The target is the stage 0 sporulation protein A homolog from Bacillota, or possibly a single domain of it. Its sequence is: MIKVALCDDIIDYNKKMESYIEKYGNENHVEVKTTSYGSGSQLLLNFQKRKFDVIFLDVSMPEMDGFETAEEIRKSDTDVSIVFCTSYYTITNAGKGFEVAAEDFLSKPLLYRKVENILNKIYKKKLLNAEEKLFLKCHDGLITLQLSDIIYIQTENKLLILHTIHGDVQSSQRMSELEKRLSKKQFFRCHNSYMVNFDYVEGVKKDSVLIKDKVQKLKTIPISKYKKEEFMRALARYVGKWEN

The starting design is a 63-residue helical minibinder: SRSRPELVRAVRRVVETGETTERELWSLVSEAVRVYENGEPVTEEEYELMERLFTLALRELRQ

In silico complex, binder last:
Amino acid sequence: MIKVALCDDIIDYNKKMESYIEKYGNENHVEVKTTSYGSGSQLLLNFQKRKFDVIFLDVSMPEMDGFETAEEIRKSDTDVSIVFCTSYYTITNAGKGFEVAAEDFLSKPLLYRKVENILNKIYKKKLLNAEEKLFLKCHDGLITLQLSDIIYIQTENKLLILHTIHGDVQSSQRMSELEKRLSKKQFFRCHNSYMVNFDYVEGVKKDSVLIKDKVQKLKTIPISKYKKEEFMRALARYVGKWEN
Amino acid sequence: SRSRPELVRAVRRVVETGETTERELWSLVSEAVRVYENGEPVTEEEYELMERLFTLALRELRQ
Repeated sequence: MIKVALCDDIIDYNKKMESYIEKYGNENHVEVKTTSYGSGSQLLLNFQKRKFDVIFLDVSMPEMDGFETAEEIRKSDTDVSIVFCTSYYTITNAGKGFEVAAEDFLSKPLLYRKVENILNKIYKKKLLNAEEKLFLKCHDGLITLQLSDIIYIQTENKLLILHTIHGDVQSSQRMSELEKRLSKKQFFRCHNSYMVNFDYVEGVKKDSVLIKDKVQKLKTIPISKYKKEEFMRALARYVGKWEN
Repeated sequence: SRSRPELVRAVRRVVETGETTERELWSLVSEAVRVYENGEPVTEEEYELMERLFTLALRELRQ
């Protein structure tokens, strides 16, 4: 589900945007929830972190303009995507957008195709974030790890050791179970005792892969002979997705 | 696209000299990826060159 805020003091503009977002949801089979606000002050009332995935925010509003509104939002939510809607794109407005880490600017009149492009980007980002966490069984219960923090995973003495940028985490979970839960676009079991995160691979050799450990030292991780061909294909797909 | 011998020669030059542009590097990577995706046979020398090419591409991604 994508949670959208629309903030414009002109009611007809909010209604047009609502129709565009509904069209997007129907055509792309994506659940959307839209909330419309007539002012920056109204949007800020009871605002909380993670309330919205994207805010389409008019620049020219009475009393509190779009940039002032975005500044207040950023005091409590640095992650929400803010898209400014304006009839006038200027160098000054571009600078203000950068200061609040704006996602984009849309010129009025708004076109469906431009709105669609932004929603596609937000949806893709949301899908990636949903896949970035791992719930892990440890002897003290369940913990949550960010996938991006995991450098590589090792078995030793029937225990998993997850080597993370924040230190090592031990688990009694089986490597084969973890392998099924992790994306093969990011993680690859290159050996019975090792699984690597491609985001930390620094190079590849005939029988091994080079990674940086938590202290920035290079480590050599073995690649099983029968896994090498599949490893190279997986690495090629990983590298190839950045071709664009 | 270039022939396999042309690809191998280009990759060898780039990995041996380290001199390339981002555009050239990504063009060679794209062609090499197709070799692996198509399951085409790869000689031991070609394998070593592709390992070094992908190592350069990984370093570019990290910057």

The site lies near the target's C-terminus. A target helix presents the nonpolar side chains of M232, L235, A236, V239 and W242, beside a loop and strand running from F198 to K206. Charged target residues, including K228, E229, R233 and E243, border this surface, which the binder meets with its second and third helices.

All structures and binding effects described here are computed, and none is measured. Each mutant is built from and compared with the reference, the best design so far.

The first mutant carries two replacements in the binder's second helix, S30G and Y36R. S30 hydrogen-bonds to target E243, while Y36 lies against target M232, R233 and A236. Assessed against the target, the pair gives a predicted gain in affinity and becomes the reference. G30 hardly reaches E243, but binder R34 now forms a salt bridge with it. Binder R36 pairs with target E229 and makes a backbone hydrogen bond to R233, despite their like charges. Binder W26 also gains contact with target W242, and binder Y47 a hydrogen bond to E229. Either replacement could be responsible.

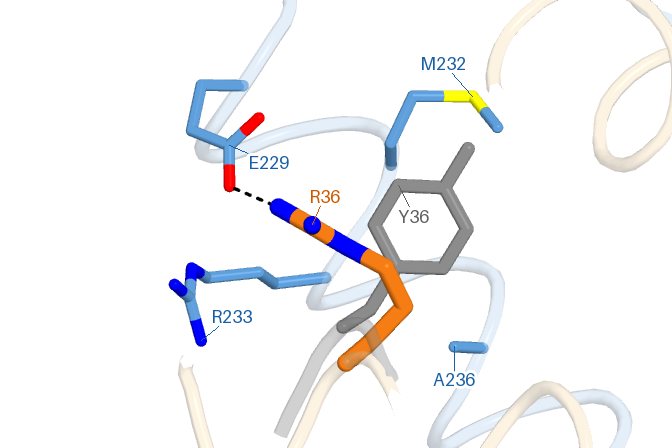
Y36R beside target E229, M232, R233 and A236, with the old side chain gray, the new one orange and the target's residues blue. Only one of the repeated predictions is pictured each time, with dashes for its possible hydrogen bonds; the description keeps to bonds found in a majority of the models.

F54I alters the binder's third helix, where the phenylalanine ring rests on target M232, L235, A236 and V239. Computed binding is weaker, and the reference stands. The mutant cannot be placed reliably on the target, so its contacts are unknown. A shorter, branched side chain probably covers this broad nonpolar patch less well.

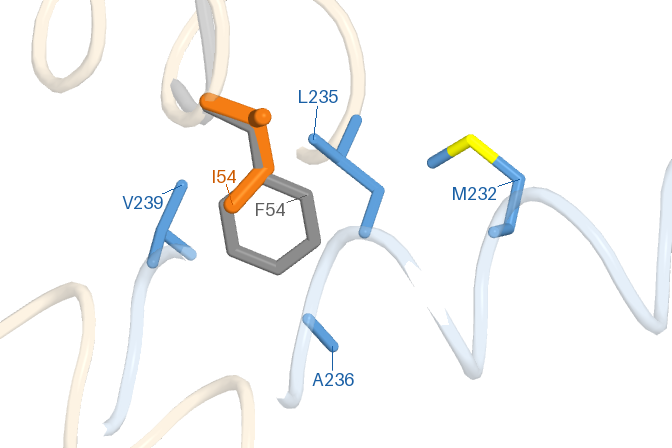
F54I, overlaid on the reference pose, with target M232, L235, A236 and V239.

R59Y replaces a third-helix arginine that only grazes target E202. The predicted effect is strongly unfavorable for binding, and R59 stays. No dependable complex emerges, and so slight a contact does not explain the loss, although longer-range attraction to E202 may contribute.

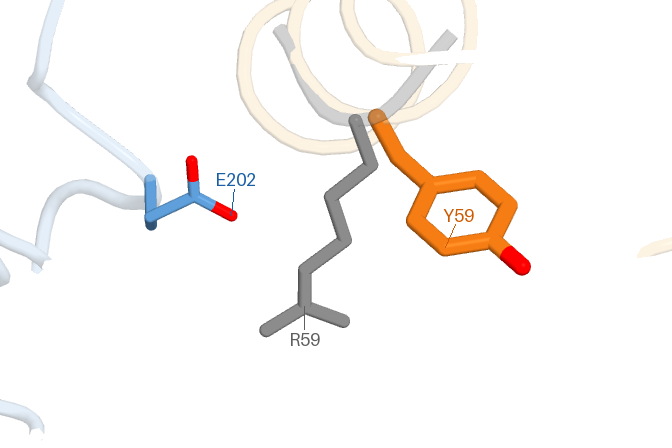
R59Y near target E202.

F54A puts a methyl group in place of the ring that contacts target M232, L235, A236 and V239. This mutant shows a large predicted loss in affinity and is set aside. Its position on the target is uncertain. Alanine retains less nonpolar surface than isoleucine and fares worse, which suggests that coverage of the patch matters.

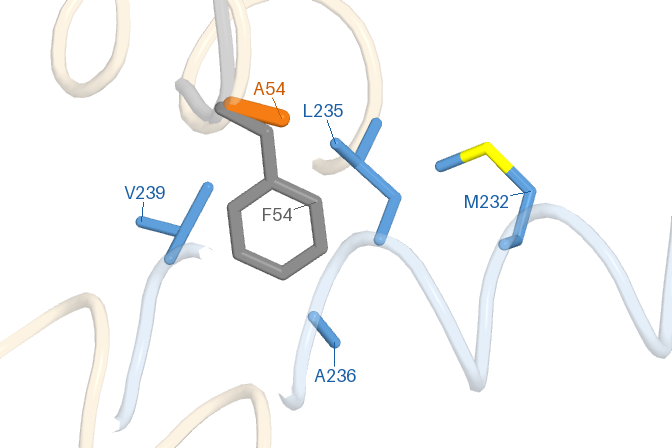
F54A facing target M232, L235, A236 and V239.

G30R introduces a long, positive side chain where the binder's glycine just brushes target E243. Computed binding is essentially unaltered, so the reference keeps G30. R30 forms a salt bridge with E243, but binder R34 loses its own bridge to that residue, and binder W26 loses contact with target W242. The new interaction appears to substitute for existing ones.

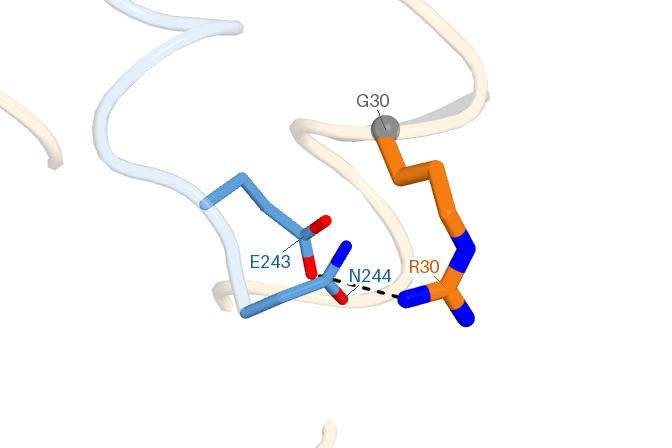
G30R with target E243 and N244, the earlier binder overlaid on the new pose.

The next mutant combines F54Y, on the patch around target L235, with L61F, whose leucine touches target W242. The expected effect on binding is highly unfavorable, and neither replacement is kept. There is no trustworthy model of the contacts. Burying a hydroxyl at position 54 could be costly, as could fitting a ring at position 61.

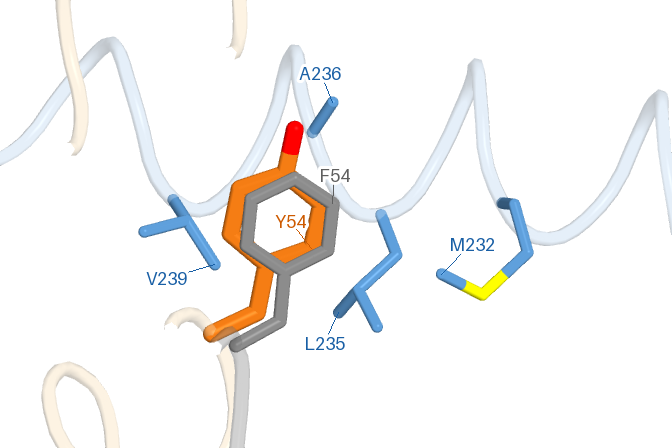
F54Y among target M232, L235, A236 and V239.

Y47T and L58F both fall in the third helix. Y47 lies against target K228 and M232 and hydrogen-bonds to E229, while L58 sits among target V201, E202, L235, Y238 and V239. Against the target, the mutant shows a large drop in predicted affinity, leaving the reference unchanged. Its binding mode is unresolved. Threonine may be too short to keep the tyrosine's contacts, and phenylalanine may crowd the space between the target's helix and strand.

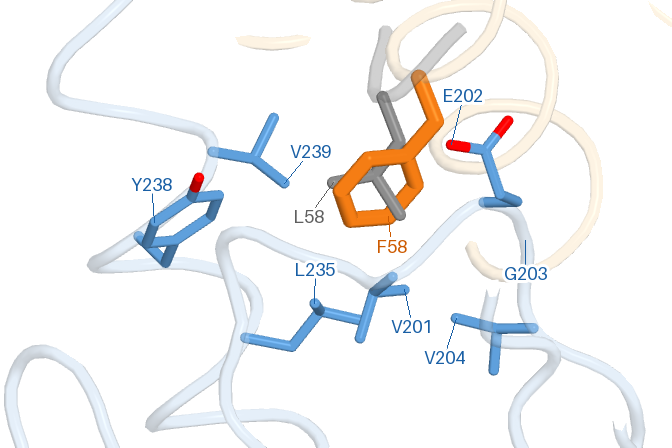
L58F surrounded by target V201, E202, L235, Y238 and V239.

F54M is paired with R62G. F54 covers the target's helical patch, while binder R62 hydrogen-bonds to the backbone of target F198, D199 and V201 and forms a salt bridge with E202. Binding is computed to be much weaker, and both original residues remain. No reliable arrangement is found. Glycine cannot supply arginine's side-chain bonds, and methionine is more flexible than a ring, so either change could account for the loss.

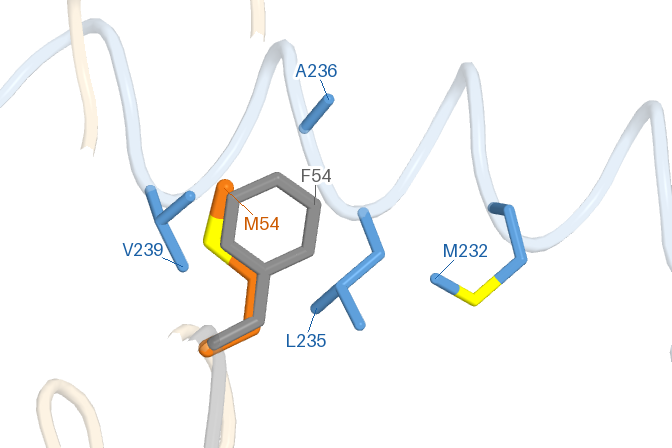
F54M, overlaid on the reference pose, with target M232, L235, A236 and V239.

E44V and E51D change two glutamates of the third helix. E44 forms a salt bridge with target K206, and E51 forms one with target K228 while touching V204 and M232. The predicted effect is strongly unfavorable, and the pair is dropped. The complex cannot be modelled with confidence. Valine removes a charge partner for K206, and aspartate may hold its charge awkwardly near nonpolar residues.

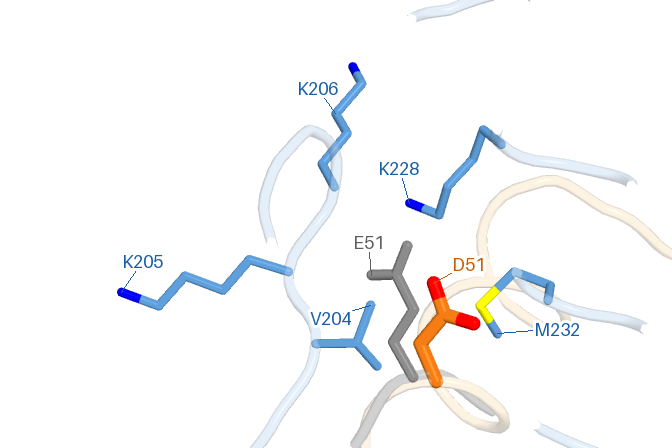
E51D, overlaid on the reference pose, with target V204, K205, K206, K228 and M232.

R34L, at the binder arginine that pairs with target E243, is combined with F54Y on the helical patch. The result is a large predicted loss in affinity, and the reference holds. The new contacts cannot be established. Both mutants containing F54Y fare badly, which casts suspicion on the hydroxyl, though neither tests it alone.

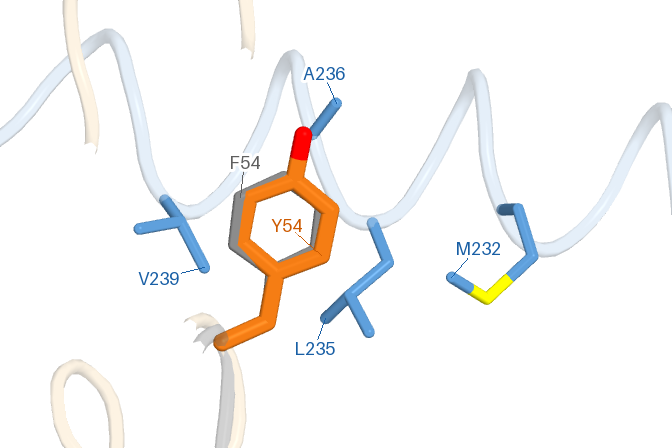
F54Y in the mutant also carrying R34L, with target M232, L235, A236 and V239.

R34N changes the same partner of target E243, while L58H changes the leucine lodged among target V201, L235, Y238 and V239. Computed binding is far weaker, so neither is adopted. With no credible structure to inspect, plausible causes are the missing salt bridge and a polar ring in largely nonpolar surroundings.

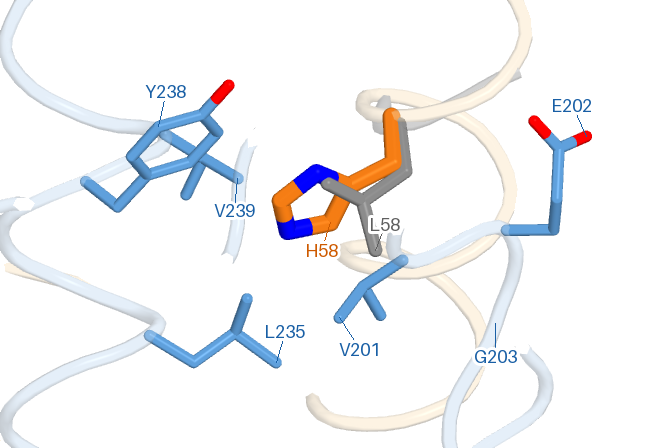
L58H, overlaid on the reference pose, with target V201, E202, G203, L235, Y238 and V239.

E51A and L61I come next. Binder E51 touches target V204 and M232 and pairs with K228, while binder L61 rests against target W242. The predicted effect is strongly favorable for binding, and this mutant becomes the reference. A51 still touches V204, and I61 still touches W242. Binder R36 settles against target M232 and R233, and binder E44 against target K206. Meanwhile, the salt bridges from binder E51 to K228 and from R62 to E202 disappear, as does the hydrogen bond from Y47 to E229. Alanine may avoid the cost of partly burying a charge, or isoleucine may fit the tryptophan better; their contributions are not separated.

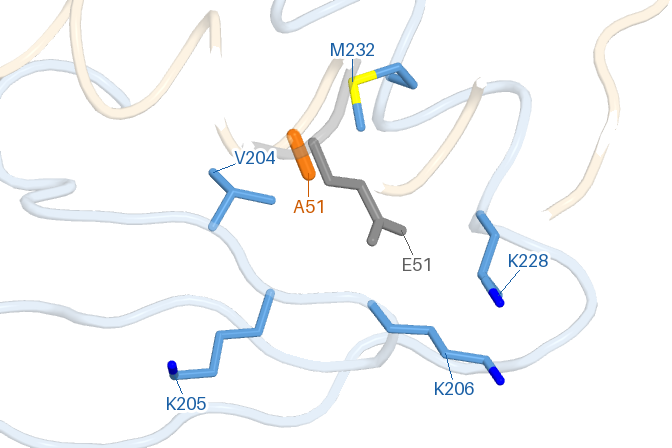
E51A with target V204, K205, K206, K228 and M232.

W26H and A51G alter the binder's contacts with target W242 and V204, respectively. This mutant shows a predicted loss in affinity and is not retained. H26 touches W242 and E243, but G51 scarcely reaches V204 or M232. Binder L58 loses contact with target L235, and binder E44 and R62 fit less closely against K206 and D199, although R62 regains its bridge to E202. Reduced nonpolar surface, or a helix loosened by glycine, could explain the result.

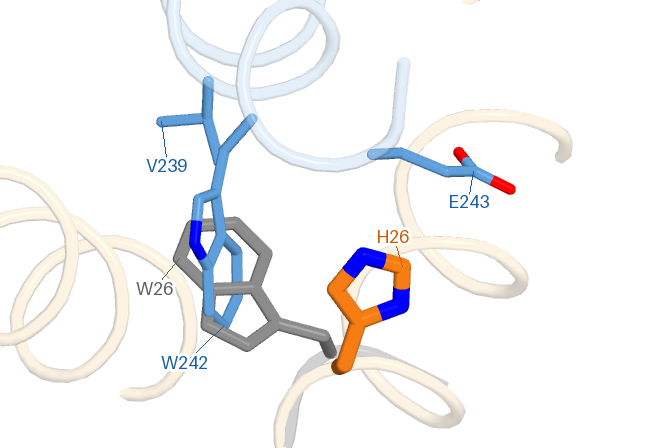
W26H beside target V239, W242 and E243.

E48N and I61A replace a binder glutamate that forms a salt bridge with target K206 and the isoleucine against target W242. Computed binding is much weaker, and the reference is kept. Both new residues still touch their partners, but the salt bridge is gone, and binder L58 no longer contacts target L235. The lost charge and the smaller nonpolar side chain may each contribute.

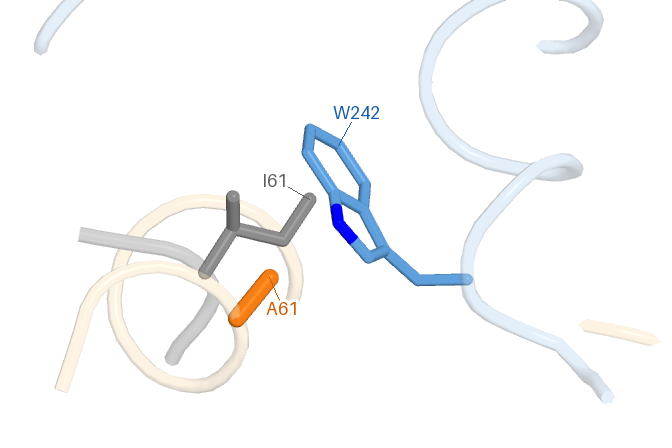
I61A next to target W242.

R36Y restores the starting residue where the binder's arginine pairs with target E229 and lies against M232, R233 and A236. The predicted effect is favorable for binding, and the mutant becomes the reference. Y36 keeps the contacts with M232, R233 and A236 and gives up the salt bridge. A neutral ring probably suits this surface because it covers it without repelling R233. This hints that S30G drove the first mutant's gain, although the surrounding sequence has since changed.

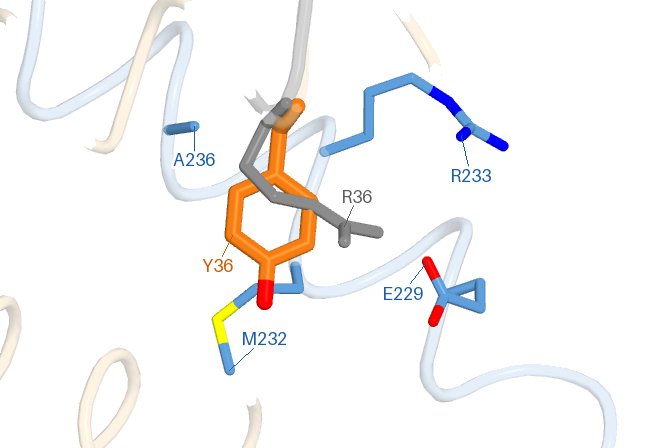
R36Y with target E229, M232, R233 and A236.

This design is the best of the series and is predicted to bind far better than the start. It carries S30G, E51A and L61I: SRSRPELVRAVRRVVETGETTERELWSLVGEAVRVYENGEPVTEEEYELMARLFTLALREIRQ

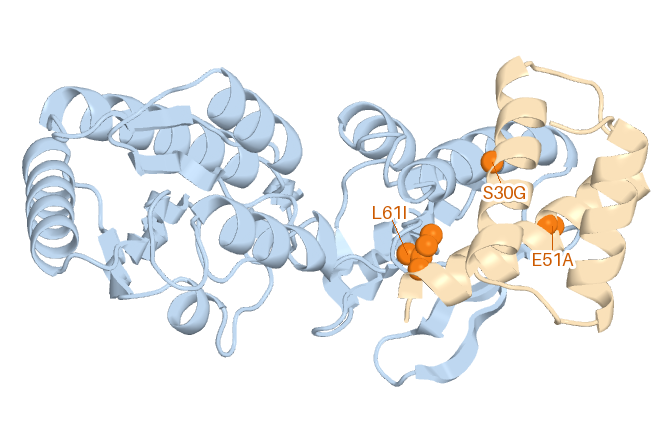
The final complex, with the target pale blue, the binder pale orange and side chains that differ from the start as orange spheres.

The predictions favor a nonpolar face on the binder's third helix: phenylalanine at 54 over target M232, L235, A236 and V239, leucine at 58 between the target's helix and strand, alanine at 51 against V204, and isoleucine at 61 against V239 and W242. Single replacements support F54, whereas the other preferences rest on paired changes. On the second helix, tyrosine is preferred to arginine at 36, W26 adds contact with target W242, and position 30 accepts glycine or arginine about equally.

Around this core, the favored design matches the target's polar groups. Binder E44 and E48 meet target K206, binder R34 meets E243, and binder R62 bonds to the backbone of the loop around D199. R59 is worth keeping despite its slight contact. The predictions argue against shrinking F54 and, less directly, against polar or bulkier groups at 54 and 58, an acid or glycine at 51, alanine at 61, and removing the charged residues at the rim.